# An antibody Fv against a DUF1543 domain-containing protein

The target, from an Actinomycetes bacterium: MSKLYAVLLGGSGGPGRLSEDHETVFVVADTEKSARQQARAKWSGHGKGHVDALECLDVIDGHRVMLEGGAAPSQGVFISYNDEPFDEGND

The starting Fv: VH: EVQLVESGGGVVQPGGSLRLSCVASGFTFSDYSMNWVRQAPGKGLEWVAFVSFDGILKYYAESVRGRFTISRDDSKNTVFLQMDSLRPEDTAIYYCAKEYESEDPFETDDVLDHWGQGTLVTVSS VL: QSALTQPASVSGSPGQSITISCTGTTSPFRSEDPISWYQQHPGKAPKAIIFDDDKLFSGISNRFSGSKFGNTASLTISGLQAEDEADYYCAAPASKFIQLFGGGTKVTVL

Computed backbone of the complex, before any changes:
Amino acid sequence: MSKLYAVLLGGSGGPGRLSEDHETVFVVADTEKSARQQARAKWSGHGKGHVDALECLDVIDGHRVMLEGGAAPSQGVFISYNDEPFDEGND
Amino acid sequence: EVQLVESGGGVVQPGGSLRLSCVASGFTFSDYSMNWVRQAPGKGLEWVAFVSFDGILKYYAESVRGRFTISRDDSKNTVFLQMDSLRPEDTAIYYCAKEYESEDPFETDDVLDHWGQGTLVTVSS
Amino acid sequence: QSALTQPASVSGSPGQSITISCTGTTSPFRSEDPISWYQQHPGKAPKAIIFDDDKLFSGISNRFSGSKFGNTASLTISGLQAEDEADYYCAAPASKFIQLFGGGTKVTVL
């Protein structure tokens, strides 16, 4: 059964950046192992990225999270609905 | 004992196609991501393709993107490489390789701990 | 990383130590750039010897050691033996799930 996961990623921020960058991404997966791999595929920094933390979002504030399938989704429900893709160089 | 046995290599003309197979044994195949790596005669190693353990993620070297397709069939413990629009520069020994799986689920060691003996692909006119 | 540079060859006499360098184009190497090393004898498949910069695979002689500093990783073979004559490749992640190999180093035992 597919579940929603929040995944904290860490890794290199790119040339000239000494500190690690971190990103939180969201994935739908059947297992934690799949969630970790799919999350790393969404890493936007340099290199391979790594998983720092993972949490299954099953029940939030007393409400069960339910997933309903849809057409091929865009880059993420809340990331792309009104913005340019990140790698276009815009703030 | 982990074993990876490649097959399907041969001689083809430019523009031809081949399908490579790699049959795995000695480990739980469905738990491991798999890779193809090639080596042209007298040359070094070149990574070619990746498929995740669950088949969801697939990645390709730029030199083969759009021409090669990796896939897996866990019921047969087999990973495949479909090679289309073959070129002379695709001539190489093709190795199937298994990713190492760390005991720590948060560790990602992208190292290829077991390799097959390879299958030769020759693309010549 | 977009390229890994290794010397084409390194030689040594039996019992000596030799070092093979692997230099990346993105400096410095980070914790997210684990370096692995592979040994390949003529006519044989590569064999993994080092992962995560300095960890030996089971069954690999402790005469092999790895290190990483700045944008250079090193494989050191101490107590060089005839059977160490082989090609050696470093590898690092190029991006997500994509591996990059160095050009390889031929080790000759004189």
């Amino acid at each position: 059964m597919s579940k929603l996961y929040a995944v904290l990623l860490g890794g290199s921020g790119g040339p000239g950046r000494l500190s690690e960058d971190h990103e939180t991404v969201f994935v739908v997966a059947d297992t934690e192992k799949s969630a970790r791999q799919q999350a790393r595929a969404k890493w936007s920094g340099h290199g391979k990225g790594h998983v720092d933390a993972l949490e299954c979002l099953d029940v939030i504030d007393g409400h069960r999270v339910m997933l309903e399938g849809g057409a091929a989704p865009s880059q993420g429900v809340f990331i792309s609905y009104n913005d340019e893709p990140f790698d276009e160089g815009n703030d | 004992e982990v074993q990876l046995v490649e097959s399907g290599g041969g001689v083809v003309q430019p523009g031809g196609s081949l399908r490579l197979s790699c049959v795995a044994s000695g480990f739980t195949f469905s738990d491991y991501s798999m890779n193809w790596v090639r080596q042209a005669p007298g040359k070094g190693l070149e990574w070619v393709a990746f498929v995740s353990f669950d088949g969801i993620l697939k990645y390709y070297a730029e030199s083969v993107r759009g021409r090669f397709t990796i896939s897996r069939d866990d019921s047969k413990n087999t990973v495949f490489l479909q090679m289309d629009s073959l070129r002379p520069e695709d001539t190489a020994i093709y190795y199937c390789a298994k990713e190492y799986e760390s005991e720590d689920p948060f560790e990602t060691d992208d190292v290829l701990d077991h390799w097959g003996q390879g299958t030769l692909v020759t693309v010549s006119s | 990383q977009s390229a890994l540079t290794q010397p084409a060859s390194v030689s040594g006499s039996p019992g000596q130590s030799i070092t093979i360098s692997c230099t990346g184009t993105t400096s410095p190497f980070r914790s997210e750039d684990p370096i692995s090393w592979y040994q390949q004898h003529p006519g044989k498949a590569p064999k993994a010897i080092i992962f995560d910069d300095d960890k030996l695979f089971s069954g690999i002689s402790n005469r092999f050691s790895g290190s990483k500093f700045g944008n250079t990783a090193s494989l050191t073979i101490s107590g060089l033996q005839a059977e160490d004559e082989a090609d050696y490749y470093c590898a690092a992640p190029a991006s997500k799930f994509i591996q990059l190999f160095g050009g390889g180093t031929k080790v000759t035992v004189l």

The site includes a target helix running from Lys33 to Lys42, the nearby Lys48 and His50, and a loop around Ser12. Binder residues are marked VH or VL and numbered sequentially along each chain; unmarked residues belong to the target. All structures and binding outcomes here are computed, not measured.

## CDR-H3 and CDR-L1

VH Glu101, in CDR-H3, forms a salt bridge with Lys33. Would swapping the starting design for the VH Glu101→Val variant improve predicted binding?

Result: No, it is a large setback. The model cannot place this variant reliably. Valine cannot pair with lysine, which suggests that the salt bridge helps anchor the complex.

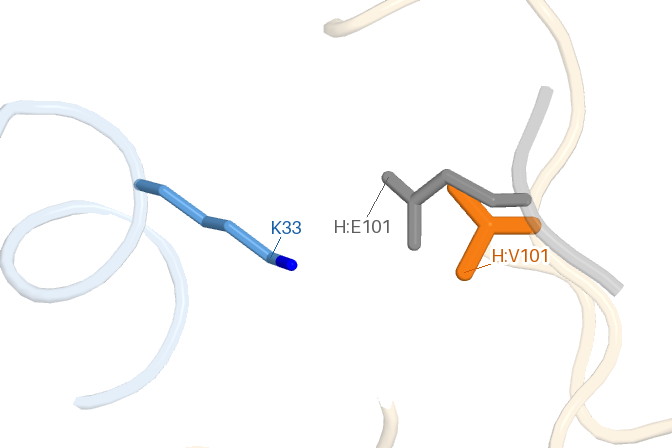
VH Glu101→Val beside Lys33, with the old side chain gray, the new one orange and the target's residues blue. In every panel, a dashed line is a polar contact in that particular model; the text follows the consensus of the predictions, so the two can differ.

VL Ser31, in CDR-L1, only grazes Glu20. What is the net effect of VL Ser31→Leu on predicted binding?

Result: No net effect. The leucine finds no lasting partner, and neighbouring VL Arg30 and VL Glu32 lose contacts, apparently at little cost. The starting design remains the running best.

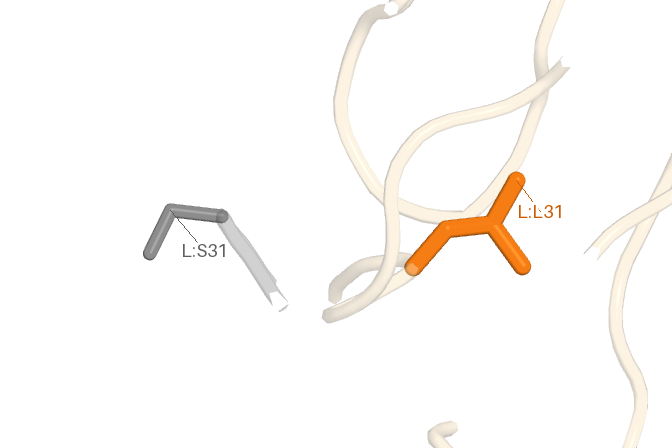
VL Ser31→Leu, with the old binder laid onto the new pose and no target residue near enough to draw.

VH Thr108, in CDR-H3, rests against Arg40 and hydrogen-bonds to Lys48 through both backbone and side chain. Can VH Thr108→Glu be regarded as beneficial in the model?

Result: No, it is inconsequential. Glutamate gains a salt bridge with Arg40 but gives up the side-chain bond to Lys48, and VH Phe106 and CDR-L1 lose contacts. The gains and losses may cancel.

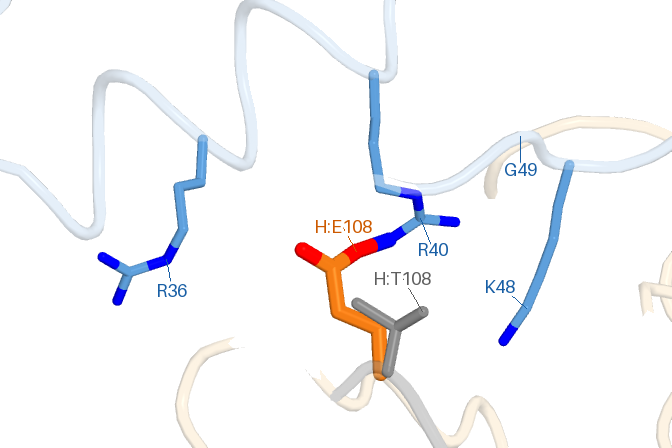
VH Thr108→Glu with Arg36, Arg40, Lys48 and Gly49.

VL Arg30, in CDR-L1, hydrogen-bonds to the backbone of Arg17. Would VL Arg30→Asp likely compromise the binder's hold?

Result: Unlikely; the predicted hold stays the same. Aspartate loses that bond and merely brushes Ser12, so the bond probably contributes little.

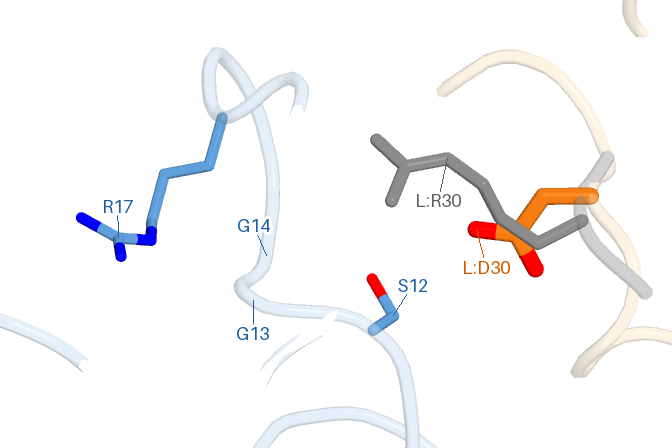
VL Arg30→Asp with Ser12, Gly13, Gly14 and Arg17.

## The heavy chain along the helix

In CDR-H2, VH Asp54 hydrogen-bonds to Ser34, and VH Leu57 lies against Gln37 and Ala41. With VH Asp54→Gln + VH Leu57→Arg, would the modelled complex be more or less stable?

Result: Much less stable. No reliable binding arrangement emerges. Glutamine may be too long for the Ser34 bond, and arginine brings positive charge to an already basic helix, but either substitution could be responsible.

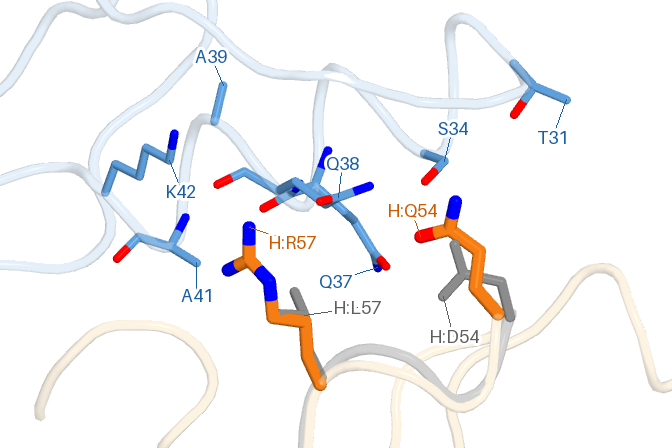
VH Asp54→Gln + VH Leu57→Arg, laid onto the earlier pose, with Ser34, Gln37, Gln38, Ala41 and Lys42.

VH Ser33, in CDR-H1, hydrogen-bonds to Gln37, while VH Thr108 touches Arg40 and Lys48. Does VH Ser33→Asn + VH Thr108→Asp compromise predicted binding?

Result: No, it is an improvement, and becomes the running best. Asparagine keeps the Gln37 bond. Aspartate forms a salt bridge with Arg40 and keeps the backbone bond to Lys48, although VH Asp110 loses its own bridge to Arg40. An acid suits this basic patch, yet glutamate made the same contacts without benefit. Aspartate's shorter reach or the asparagine could account for the gain.

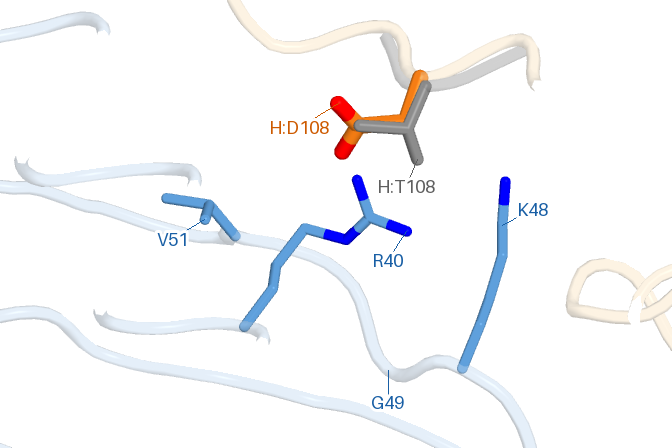
VH Thr108→Asp with Arg40, Lys48, Gly49 and Val51.

VH Asp109, in CDR-H3, has no consistent contact with the target. Would swapping the running best for the VH Asp109→Phe variant improve predicted binding?

Result: Yes, an improvement, and it is carried forward. Phenylalanine makes no lasting contact either, but VH Asp110 regains its bridge to Arg40, VL Arg30 reaches Ser12, and VL Lys96 gains a backbone bond to Arg40 while losing packing against Trp43. The effect is probably indirect: breaking up three consecutive aspartates may let the loop settle better.

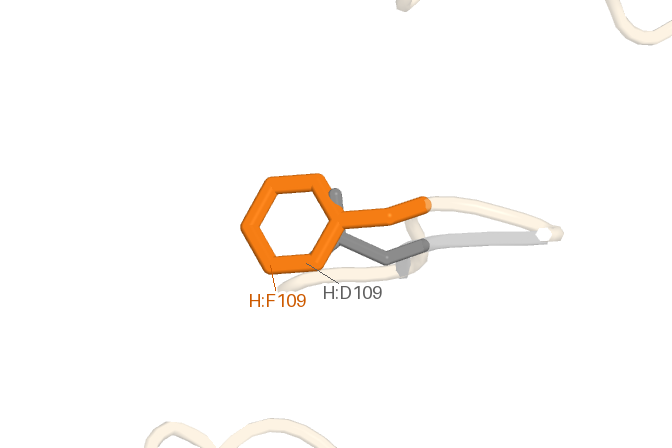
VH Asp109→Phe, with no target residue near enough to draw.

## The light-chain loops

VL Glu32, in CDR-L1, bonds to the Ser12 backbone, touches Lys48 and sits near the like-charged Glu20. What is the net effect of VL Glu32→Arg on predicted binding?

Result: No net effect. Arginine lies against His50, hydrogen-bonds to it and forms a salt bridge with Asp52. These attractive contacts may simply replace the old ones.

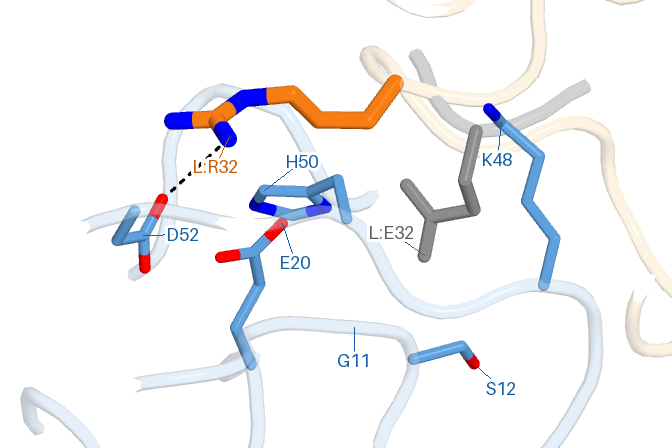
VL Glu32→Arg with Ser12, Glu20, Lys48, His50 and Asp52.

VL Phe97, in CDR-L3, covers Gln37, Arg40 and Ala41. Can VL Phe97→Trp be regarded as beneficial in the model?

Result: No, it is inconsequential. Tryptophan keeps Gln37 and Arg40 but leaves Ala41, and VL Lys96 trades a bond to the Trp43 backbone for one to Ala41. The larger ring seems to fit without adding anything.

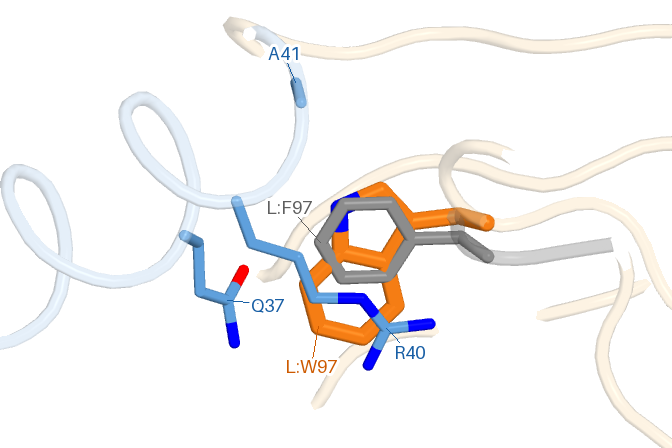
VL Phe97→Trp with Gln37, Arg40 and Ala41.

## Heavy-chain aromatics and CDR-H1

VH Asp31, in CDR-H1, bonds through its backbone to Lys33. VH Phe53, in CDR-H2, sits against Lys33, Ser34 and Gln37. Would VH Asp31→Pro + VH Phe53→Leu likely compromise the hold?

Result: Yes, the predicted hold weakens. Both new residues keep the old partners, so the contacts do not readily explain the loss. Leucine's smaller surface or the removal of an acid near Lys33 might matter.

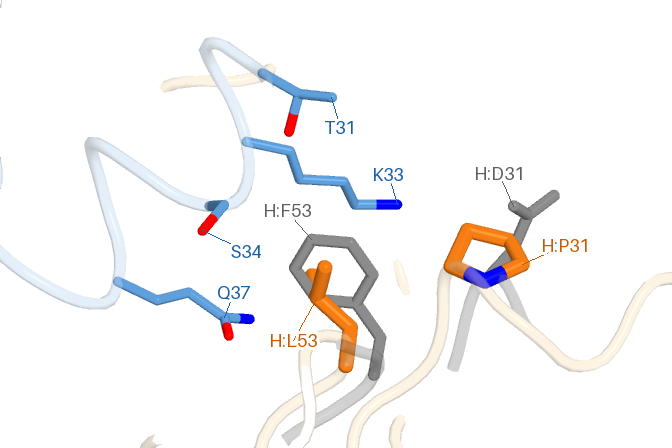
VH Asp31→Pro + VH Phe53→Leu with Thr31, Lys33, Ser34 and Gln37.

VH Asn33 bonds to Gln37, and VH Phe106, in CDR-H3, leans on Val51 and Ala53. With VH Asn33→Asp + VH Phe106→Leu, would the modelled complex be more or less stable?

Result: Less stable. Aspartate keeps the Gln37 bond, but leucine reaches only Val51, and VH Asp110 loses its bridge to Arg40. Reduced packing or the cost of burying a new charge could be the cause; the pair does not separate them.

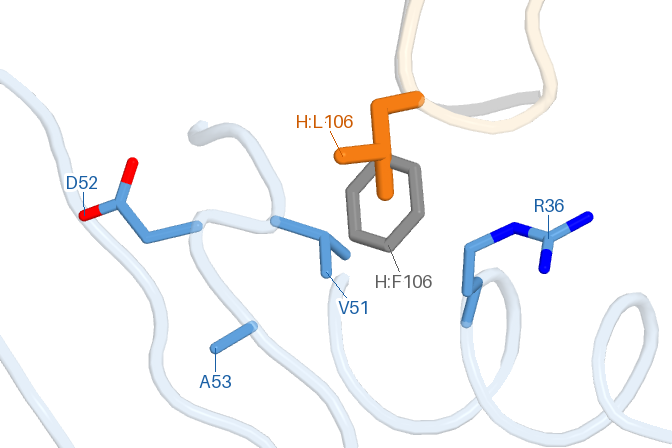
VH Phe106→Leu with Arg36, Val51, Asp52 and Ala53.

## Around Lys48, His50 and the Ser12 loop

VL Glu32 still contacts Ser12 and Lys48, close to Glu20. Does VL Glu32→Gln compromise predicted binding relative to the running best?

Result: No, it matches it. The neutral amide rests against Glu20 and hydrogen-bonds to it. Since removing the like charge brings no gain, the repulsion is probably mild.

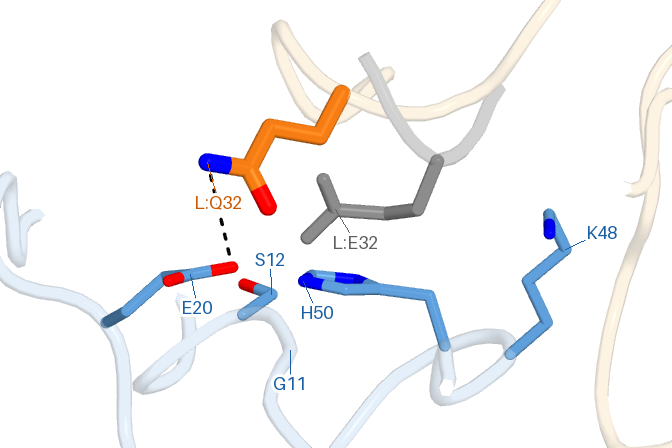
VL Glu32→Gln with Gly11, Ser12, Glu20, Lys48 and His50.

VL Pro93, in CDR-L3, lies against Lys48. Would swapping the running best for the VL Pro93→Val variant improve predicted binding?

Result: Yes, an improvement, giving a new running best. Valine keeps the Lys48 contact, and VL Lys96 gains a bond to the Ala41 backbone, while VH Asp108 loses packing against Arg40. Valine may suit the lysine's hydrocarbon stem or free the loop to adjust. The Ala41 bond alone is an unlikely explanation, as it also appeared in designs that gained nothing.

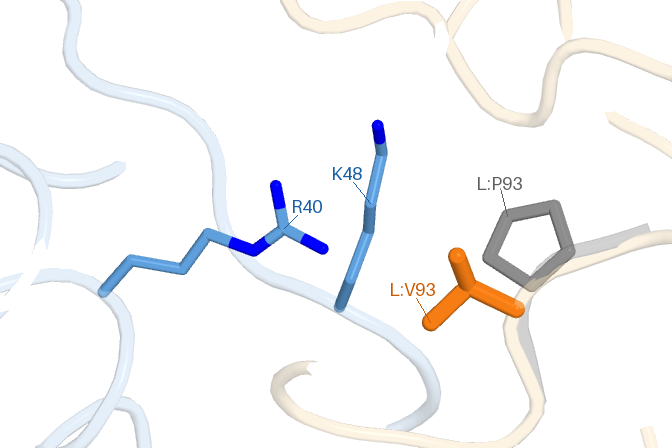
VL Pro93→Val with Arg40 and Lys48.

VL Arg30 now touches Ser12 as well as bonding to the Arg17 backbone. What is the net effect of VL Arg30→Asp on predicted binding in this setting?

Result: No net effect. Aspartate hydrogen-bonds to Ser12 instead, and the Arg17 bond again seems dispensable.

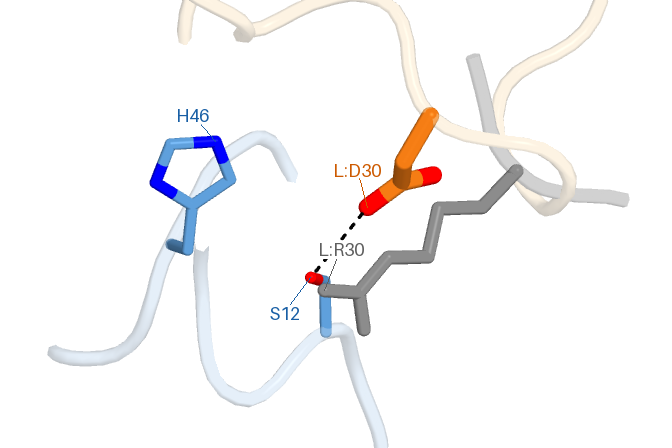
VL Arg30→Asp with Ser12 and His46, the old binder laid onto the new pose.

VH Phe106 now rests against Val51. Can VH Phe106→Tyr be regarded as beneficial in the model?

Result: No, it is inconsequential. The ring keeps its Val51 contact, and the added hydroxyl finds no partner, which probably explains the tie.

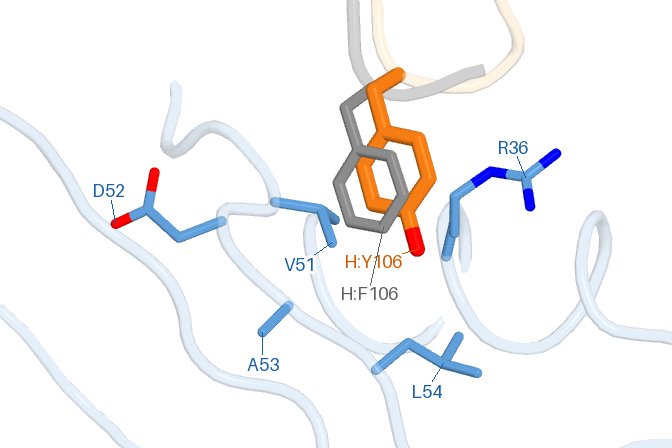
VH Phe106→Tyr with Arg36, Val51, Asp52, Ala53 and Leu54.

VL Arg30 retains its contacts with Ser12 and Arg17. Would VL Arg30→Phe likely compromise the hold?

Result: Unlikely; the predicted hold stays the same. The ring settles against Ser12 and Gly14. Basic, acidic and aromatic side chains all fare alike here, suggesting a peripheral position.

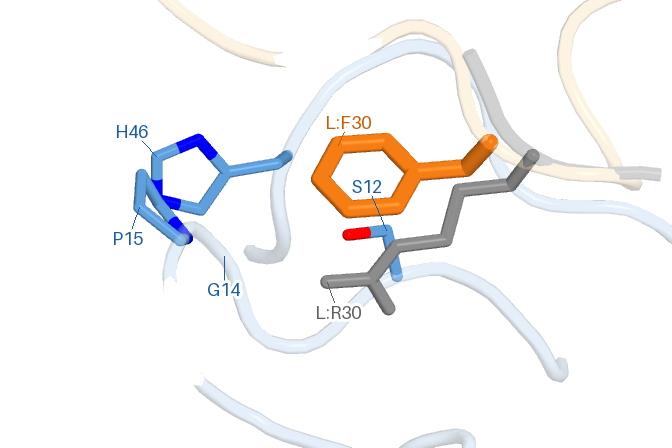
VL Arg30→Phe with Ser12, Gly14, Pro15 and His46, the old binder laid onto the new pose.

VL Glu32 now lies against His50, still near Glu20. With VL Glu32→Phe, would the modelled complex be more or less stable?

Result: About equally stable. Phenylalanine spreads across Gly11, Ser12, Glu20 and His50, but this largely polar surface may offer a ring little reward.

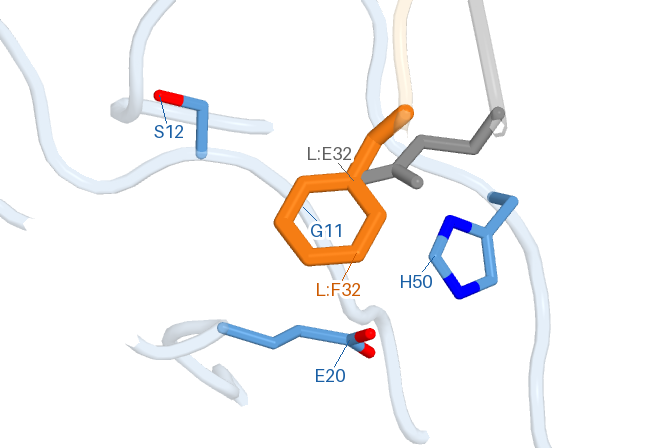
VL Glu32→Phe with Gly11, Ser12, Glu20 and His50.

## The whole interface

The overall best design carries VH Ser33→Asn + VH Thr108→Asp + VH Asp109→Phe + VL Pro93→Val. It is predicted to bind far better than the start, with moderate confidence in the modelled interface.

Its sequence: VH: EVQLVESGGGVVQPGGSLRLSCVASGFTFSDYNMNWVRQAPGKGLEWVAFVSFDGILKYYAESVRGRFTISRDDSKNTVFLQMDSLRPEDTAIYYCAKEYESEDPFEDFDVLDHWGQGTLVTVSS VL: QSALTQPASVSGSPGQSITISCTGTTSPFRSEDPISWYQQHPGKAPKAIIFDDDKLFSGISNRFSGSKFGNTASLTISGLQAEDEADYYCAAVASKFIQLFGGGTKVTVL

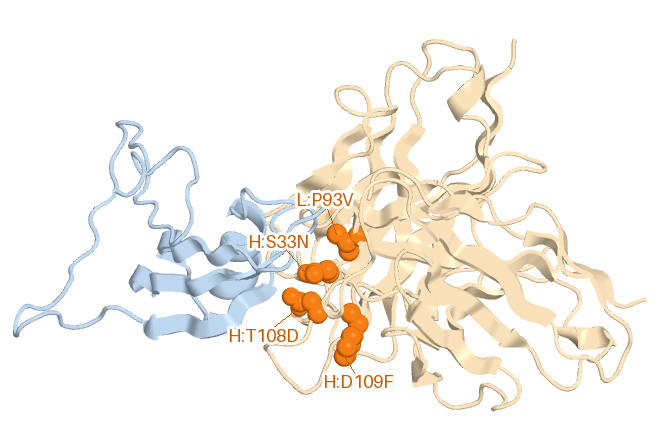
The final complex, with the target pale blue, the binder pale orange and side chains that differ from the start as orange spheres.

## What this target wants from a binder

The predictions favor acids facing the target's basic residues: VH Glu101 at Lys33, VH Asp108 at Arg40, and VH Asp110 at Arg40 and Lys48. Between those aspartates, VH position 109 does better with phenylalanine, apparently indirectly.

Along the helix, the favored design has polar VH Asn33 and VH Asp54 bonding to Gln37 and Ser34, with VH Phe53, VH Leu57 and an aromatic at VL position 97 supplying packing. VL Lys96 bonds to the backbone near the helix's end. Valine beats proline at VL position 93 against Lys48, and either phenylalanine or tyrosine serves at VH position 106 against Val51.

The predictions argue against losing the Lys33 salt bridge and against combining glutamine and arginine at VH positions 54 and 57. They also disfavor shrinking VH Phe53 or VH Phe106 to leucine, though each was tested only in a pair. VL positions 30 to 32 tolerate every substitution tried and reward none, so the predictions favor attention to the helix and Lys48.